Client: The target is a putative tRNA (cytidine(34)-2'-O)-methyltransferase from Bacillota.

Target sequence: MKHKNIIVLVNPDIPYNTGNIGRTCVIANAELHLVKPLGFSLDDKYIKRAGMDYWQDIELTVWESLDEFSKFLEEKVESNEYQAIYCTTKAKKNIGELKIDRPAIIILGSESAGLPEDWMALHPDRCYRIPMSEHYRSLNLSNSEAIVLYEVLRQQGYPELH

Starting minibinder: MITLDMLDDDTAHVTVDGRDYYAEIHKILKPEGPPYYAMLFDAAGNLTIDYLFLDEDEDGRLYPKPDENAF

Consultant: All structures and outcomes here are computed predictions, with no binding measurements behind them.

Client: What does the binder mutation N69S do?

Consultant: N69 sits in a loop with no steady hold on the target. The modelled interaction is about unchanged, so the starting design remains the reference, the best so far. Serine only grazes target residues E111 to G114 and S138.

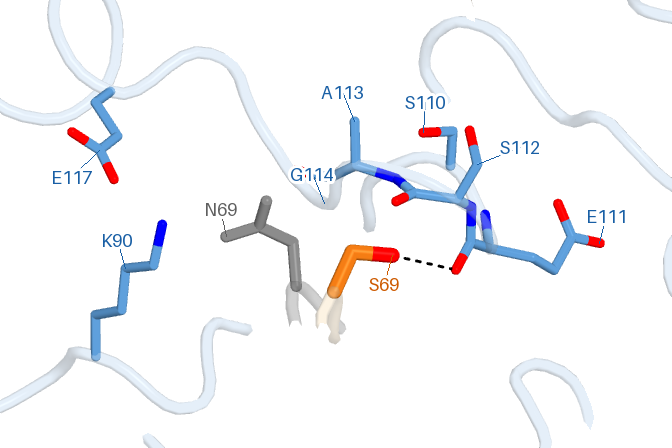
N69S near target S110 to G114, with the old side chain gray, the new one orange and target residues blue. Each close-up shows one of several predicted models, with close polar atoms joined by dashes; some don't hold up in repeat predictions, and the text doesn't count them.

Client: What about D10E+D55L?

Consultant: Neither D10, in a loop, nor D55, on strand 5, steadily touches the target. The modelled interaction gets stronger, and this candidate becomes the reference. The new residues make no steady contact either, so contacts don't explain the gain.

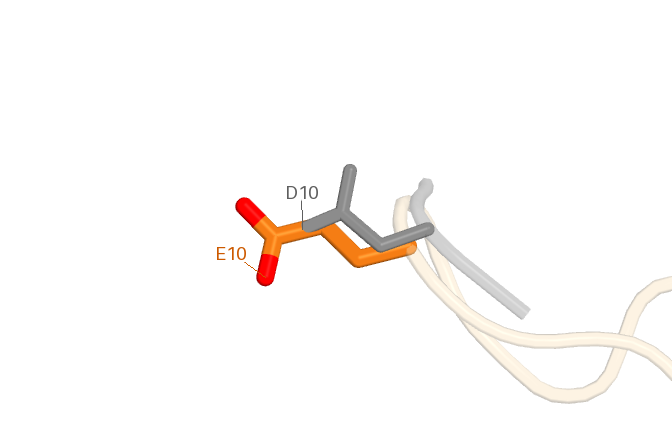
D10E, with no target residue close enough to draw.

Client: And L29Y+F53V?

Consultant: Loop residue L29 rests against target G39 and F40, with a backbone hydrogen bond to G39. F53, on strand 5, covers target D13, I14, E111 and S112. The modelled interaction gets weaker, so the reference stays. Tyrosine keeps G39 but loses F40, and valine reaches only S112. New contacts elsewhere apparently don't make up for the lost packing.

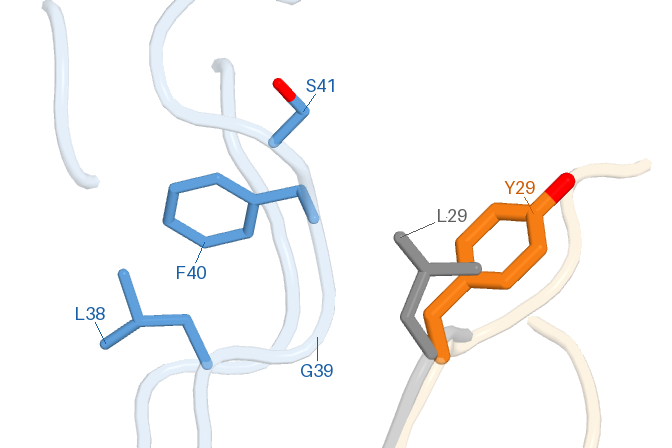
L29Y beside target L38, G39, F40 and S41.

Client: How does L29F+F53V compare?

Consultant: It replaces the same leucine on target G39 and F40, and the same ring over D13, I14, E111 and S112. Again the modelled interaction is weaker than the reference's. Binder F29 keeps only the backbone bond, and V53 only target S112. The shared F53V is a plausible cause, though neither candidate isolates it.

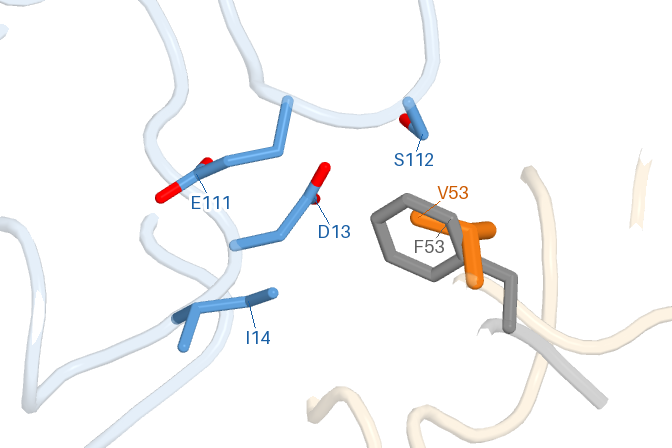
F53V facing target D13, I14, E111 and S112.

Client: What happens with T15N+K65R+E68Q?

Consultant: T15, on strand 2, and the loop residues K65 and E68 all lack steady target contacts. This set strengthens the modelled interaction and is carried forward. R65 lies against target S112 and hydrogen-bonds to its backbone, Q68 brushes target R137, and N15 stays unengaged. Arginine's reach and hydrogen-bond donors may explain the gain, but the mutations come together.

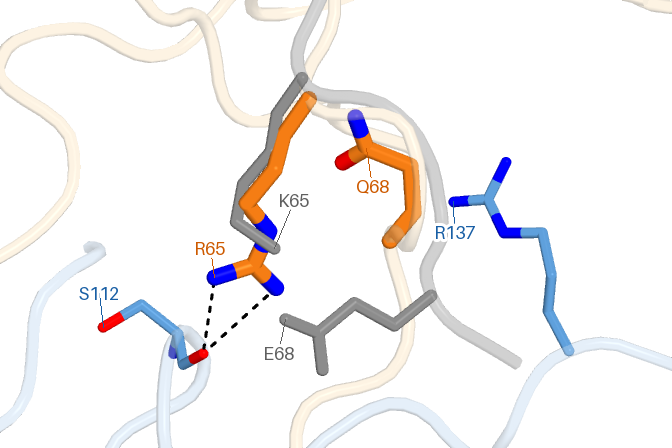
K65R and E68Q with target S112 and R137.

Client: What about K30E+I49A?

Consultant: Both are loop positions. K30 forms a salt bridge with target D13, hydrogen-bonds to the backbone of N11, and lies along N11 and P37 to G39. The backbone of I49 bonds to target N140. The modelled interaction weakens, and the pair is dropped. Glutamate retains only P37, while alanine hardly meets N140. Placing a negative charge near the acidic D13 is the likely problem, though alanine may contribute.

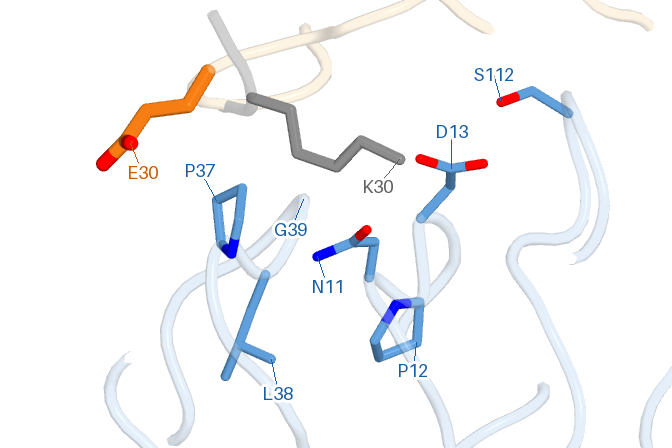
K30E among target N11, D13 and P37 to G39.

Client: And F53T alone?

Consultant: It removes the ring spanning target D13, I14, E111 and S112. The modelled interaction gets much weaker, so F53 stays. Threonine merely skims S112. This single mutation suggests that the patch needs a broad side chain, which a short polar one cannot replace.

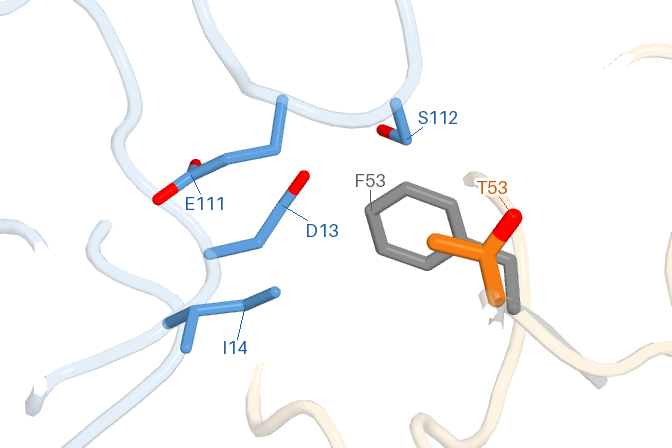
F53T beside target D13, I14, E111 and S112.

Client: How does R65H+N69L fare?

Consultant: R65 bonds to the backbone of target S112. In the current reference, binder N69 leans on target R137 and bonds to the backbone of S138. The result is a weaker modelled interaction, and the reference holds. Histidine makes no steady contact, and leucine keeps R137 without the S138 bond. Histidine is probably too short, and leucine's side chain cannot hydrogen-bond.

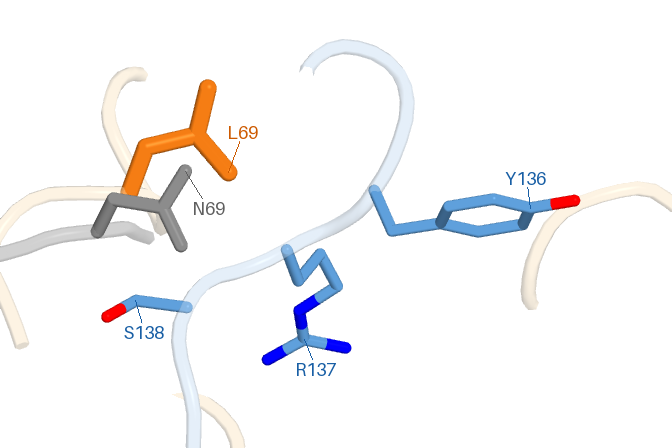
N69L next to target Y136, R137 and S138.

Client: What of I49Y+Y51E+N69S?

Consultant: I49 bonds through its backbone to target N140, Y51 on strand 5 rests on target I14 and E111, and N69 engages target R137 and S138. The modelled interaction stays about level, and nothing is adopted. Y49 keeps its bond and adds target Y16. E51 keeps I14 and hydrogen-bonds to target N17 and N140, while S69 loses its hold. Gains and losses may cancel.

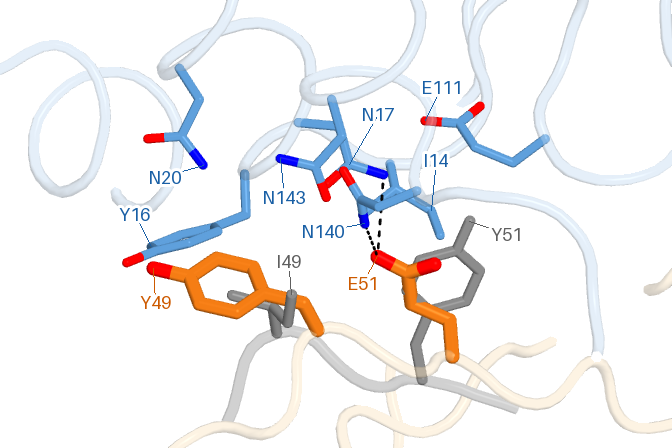
Y51E and I49Y with target I14, Y16, N17, E111 and N140.

Client: And I49G?

Consultant: The isoleucine's contact is that backbone bond to target N140. With glycine, the modelled interaction gets stronger, giving a new reference. G49 only brushes target Y16 and N140, while binder L47 gains target R49 and binder M39 leaves target Y46. Glycine's flexibility may let the loop settle more favorably.

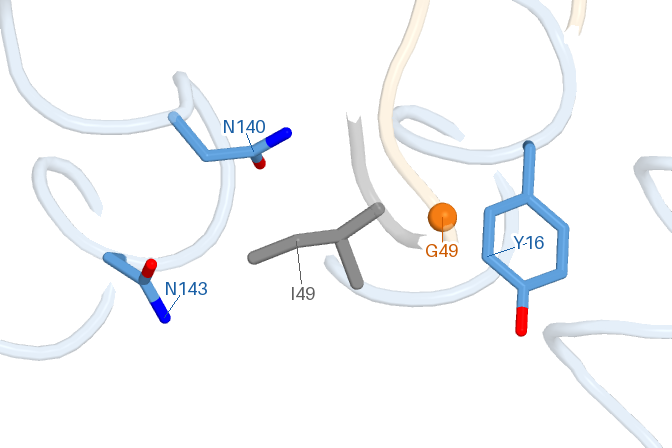
I49G near target Y16, N140 and N143.

Client: What does L29R+Y37W+R65Y do?

Consultant: L29 sits on target G39 and F40, Y37 on strand 4 covers target I14 and P15, and R65 bonds to target S112. The modelled interaction becomes weaker, so the set is discarded. R29 and W37 preserve the old contacts, and tryptophan adds target Y46, but Y65 has no steady partner. Losing the S112 bond may be the cost, as with R65H, though neither case isolates it.

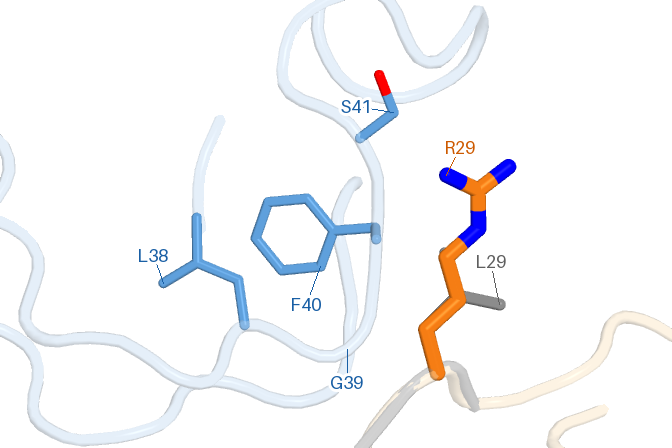
L29R alongside target L38 to S41.

Client: What about L29N by itself?

Consultant: Leucine supplies packing on target G39 and F40, plus the backbone bond to G39. There is little change in the modelled interaction, and L29 is retained. Asparagine keeps the bond without the packing, and binder A70 gains a backbone bond to target G114. The backbone seems to matter most here, which points further toward F53V in the earlier pairs.

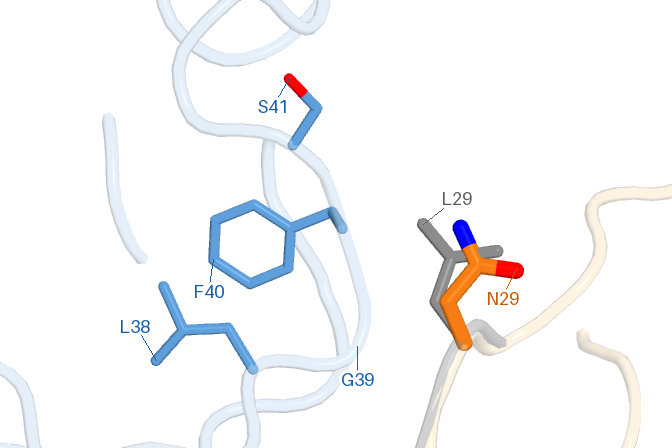
L29N alongside target L38 to S41.

Client: And L47V+Y51A+A70L?

Consultant: Loop residue L47 touches target Y16 and R49. Y51 lies on target I14 and E111, with a backbone bond to R137, and A70, in the tail, meets target S112 and A113. These mutations weaken the modelled interaction and are not kept. Valine holds only Y16, alanine scarcely reaches I14, and leucine just grazes target S138. Each position loses packing, so any could be responsible.

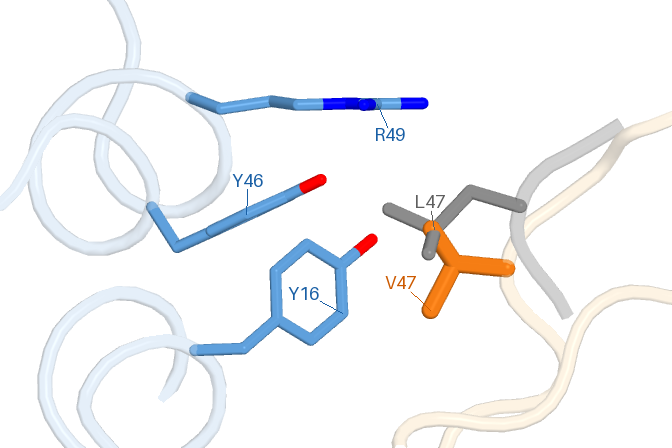
L47V with target Y16, Y46 and R49.

Client: How about I28D+Y37F?

Consultant: Loop residue I28 lightly touches target D13 and G39, while Y37 covers target I14 and P15. The modelled interaction is much the same, and the reference stands. Phenylalanine keeps both contacts, suggesting that the hydroxyl is dispensable. Aspartate presses against the like-charged D13, a cost perhaps offset by new contacts from binder K30 to target D13 and S112.

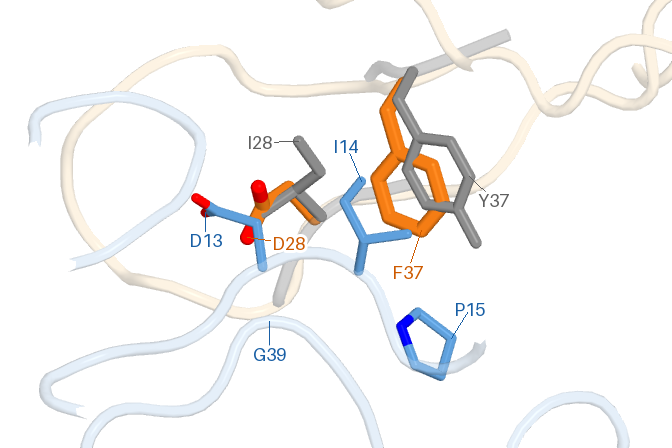
Y37F and I28D near target D13, I14, P15 and G39.

Client: What does I28H give?

Consultant: Isoleucine has only that light contact with target D13 and G39. The modelled interaction gets weaker, so I28 stays. Histidine sits against both and hydrogen-bonds to D13, and binder E24 gains a salt bridge to target K45. These added contacts don't explain the decline.

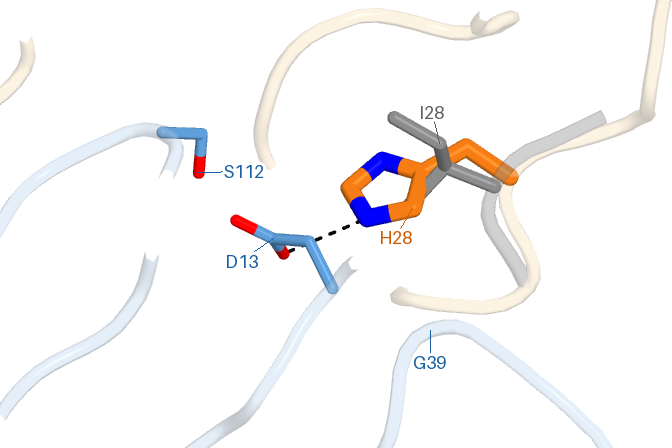
I28H with target D13, G39 and S112.

Client: And Y37I?

Consultant: The tyrosine ring lies across target I14 and P15. The modelled interaction is far weaker, and Y37 is kept. Isoleucine reaches only I14, and binder M39 loses target Y16. Since phenylalanine and tryptophan both preserve the P15 contact, a flat aromatic face probably suits this nonpolar patch better than a branched chain.

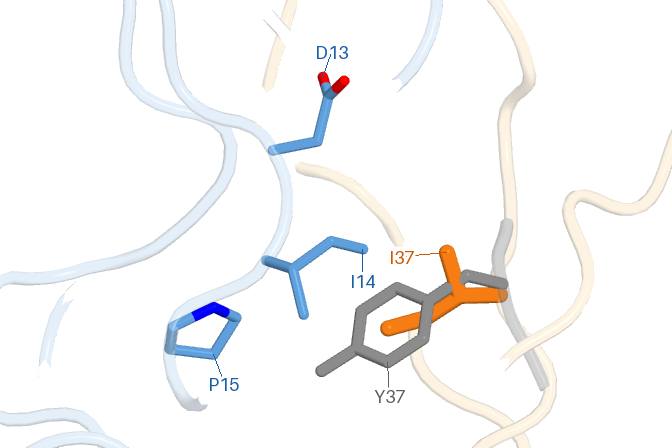
Y37I facing target D13, I14 and P15.

Client: What about F71Y?

Consultant: The terminal F71 rests on target G114 and bonds through its backbone to target T89. The modelled interaction hardly shifts, leaving the reference in place. Tyrosine makes only glancing contact with target T89, S138, L139 and S144, so the original contacts may contribute little.

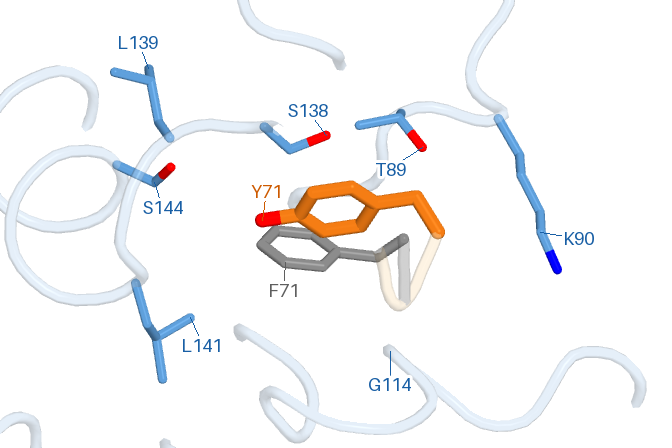
F71Y among target T89, G114, S138, L139 and S144.

Client: And K27Q+F53V+A70P?

Consultant: K27, on strand 3, grazes target G39. F53 covers target D13, I14, E111 and S112, and A70 meets target S112 and A113. The modelled interaction gets much weaker, and the candidate is dropped. Glutamine still grazes G39, valine keeps only S112, and proline barely reaches S112. Losing the ring probably hurts again, and rigid proline may add to the damage.

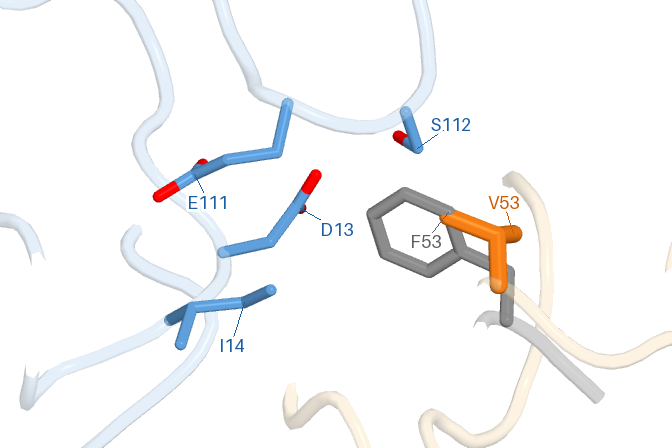
F53V against target D13, I14, E111 and S112.

Client: Which design comes out best overall?

Consultant: The reference established by I49G, which carries D10E+T15N+I49G+D55L+K65R+E68Q. Its modelled interaction is much stronger than the starting design's, and its interface is predicted with confidence.

Final sequence: MITLDMLDDETAHVNVDGRDYYAEIHKILKPEGPPYYAMLFDAAGNLTGDYLFLLEDEDGRLYPRPDQNAF

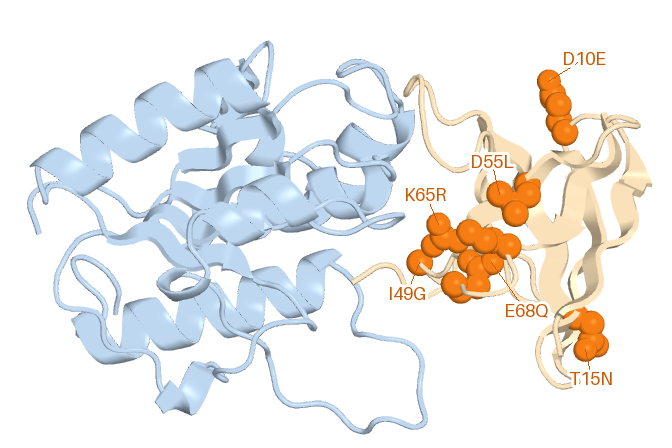
The whole final complex, with the target pale blue, the binder pale orange and side chains that differ from the start as orange spheres.

Client: What does this target want from a binder?

Consultant: The predictions most clearly favor aromatic rings at binder positions 37 and 53, the first over target I14 and P15, the second over target D13, I14, E111 and S112. They also favor glycine at binder position 49. With less certainty, because the mutations come in groups, they favor lysine at 30 to pair with target D13, and arginine at 65 to reach the backbone of target S112.

Binder position 29 keeps its backbone bond to target G39 with every side chain tried. Binder L47, Y51, N69 and A70 supply surrounding contacts, though their separate contributions are unresolved.

The predictions argue against short or branched replacements for the two rings, histidine at 28, and probably an acid at 30 or the loss of arginine at 65. Extra contacts alone do not guarantee a stronger modelled interaction.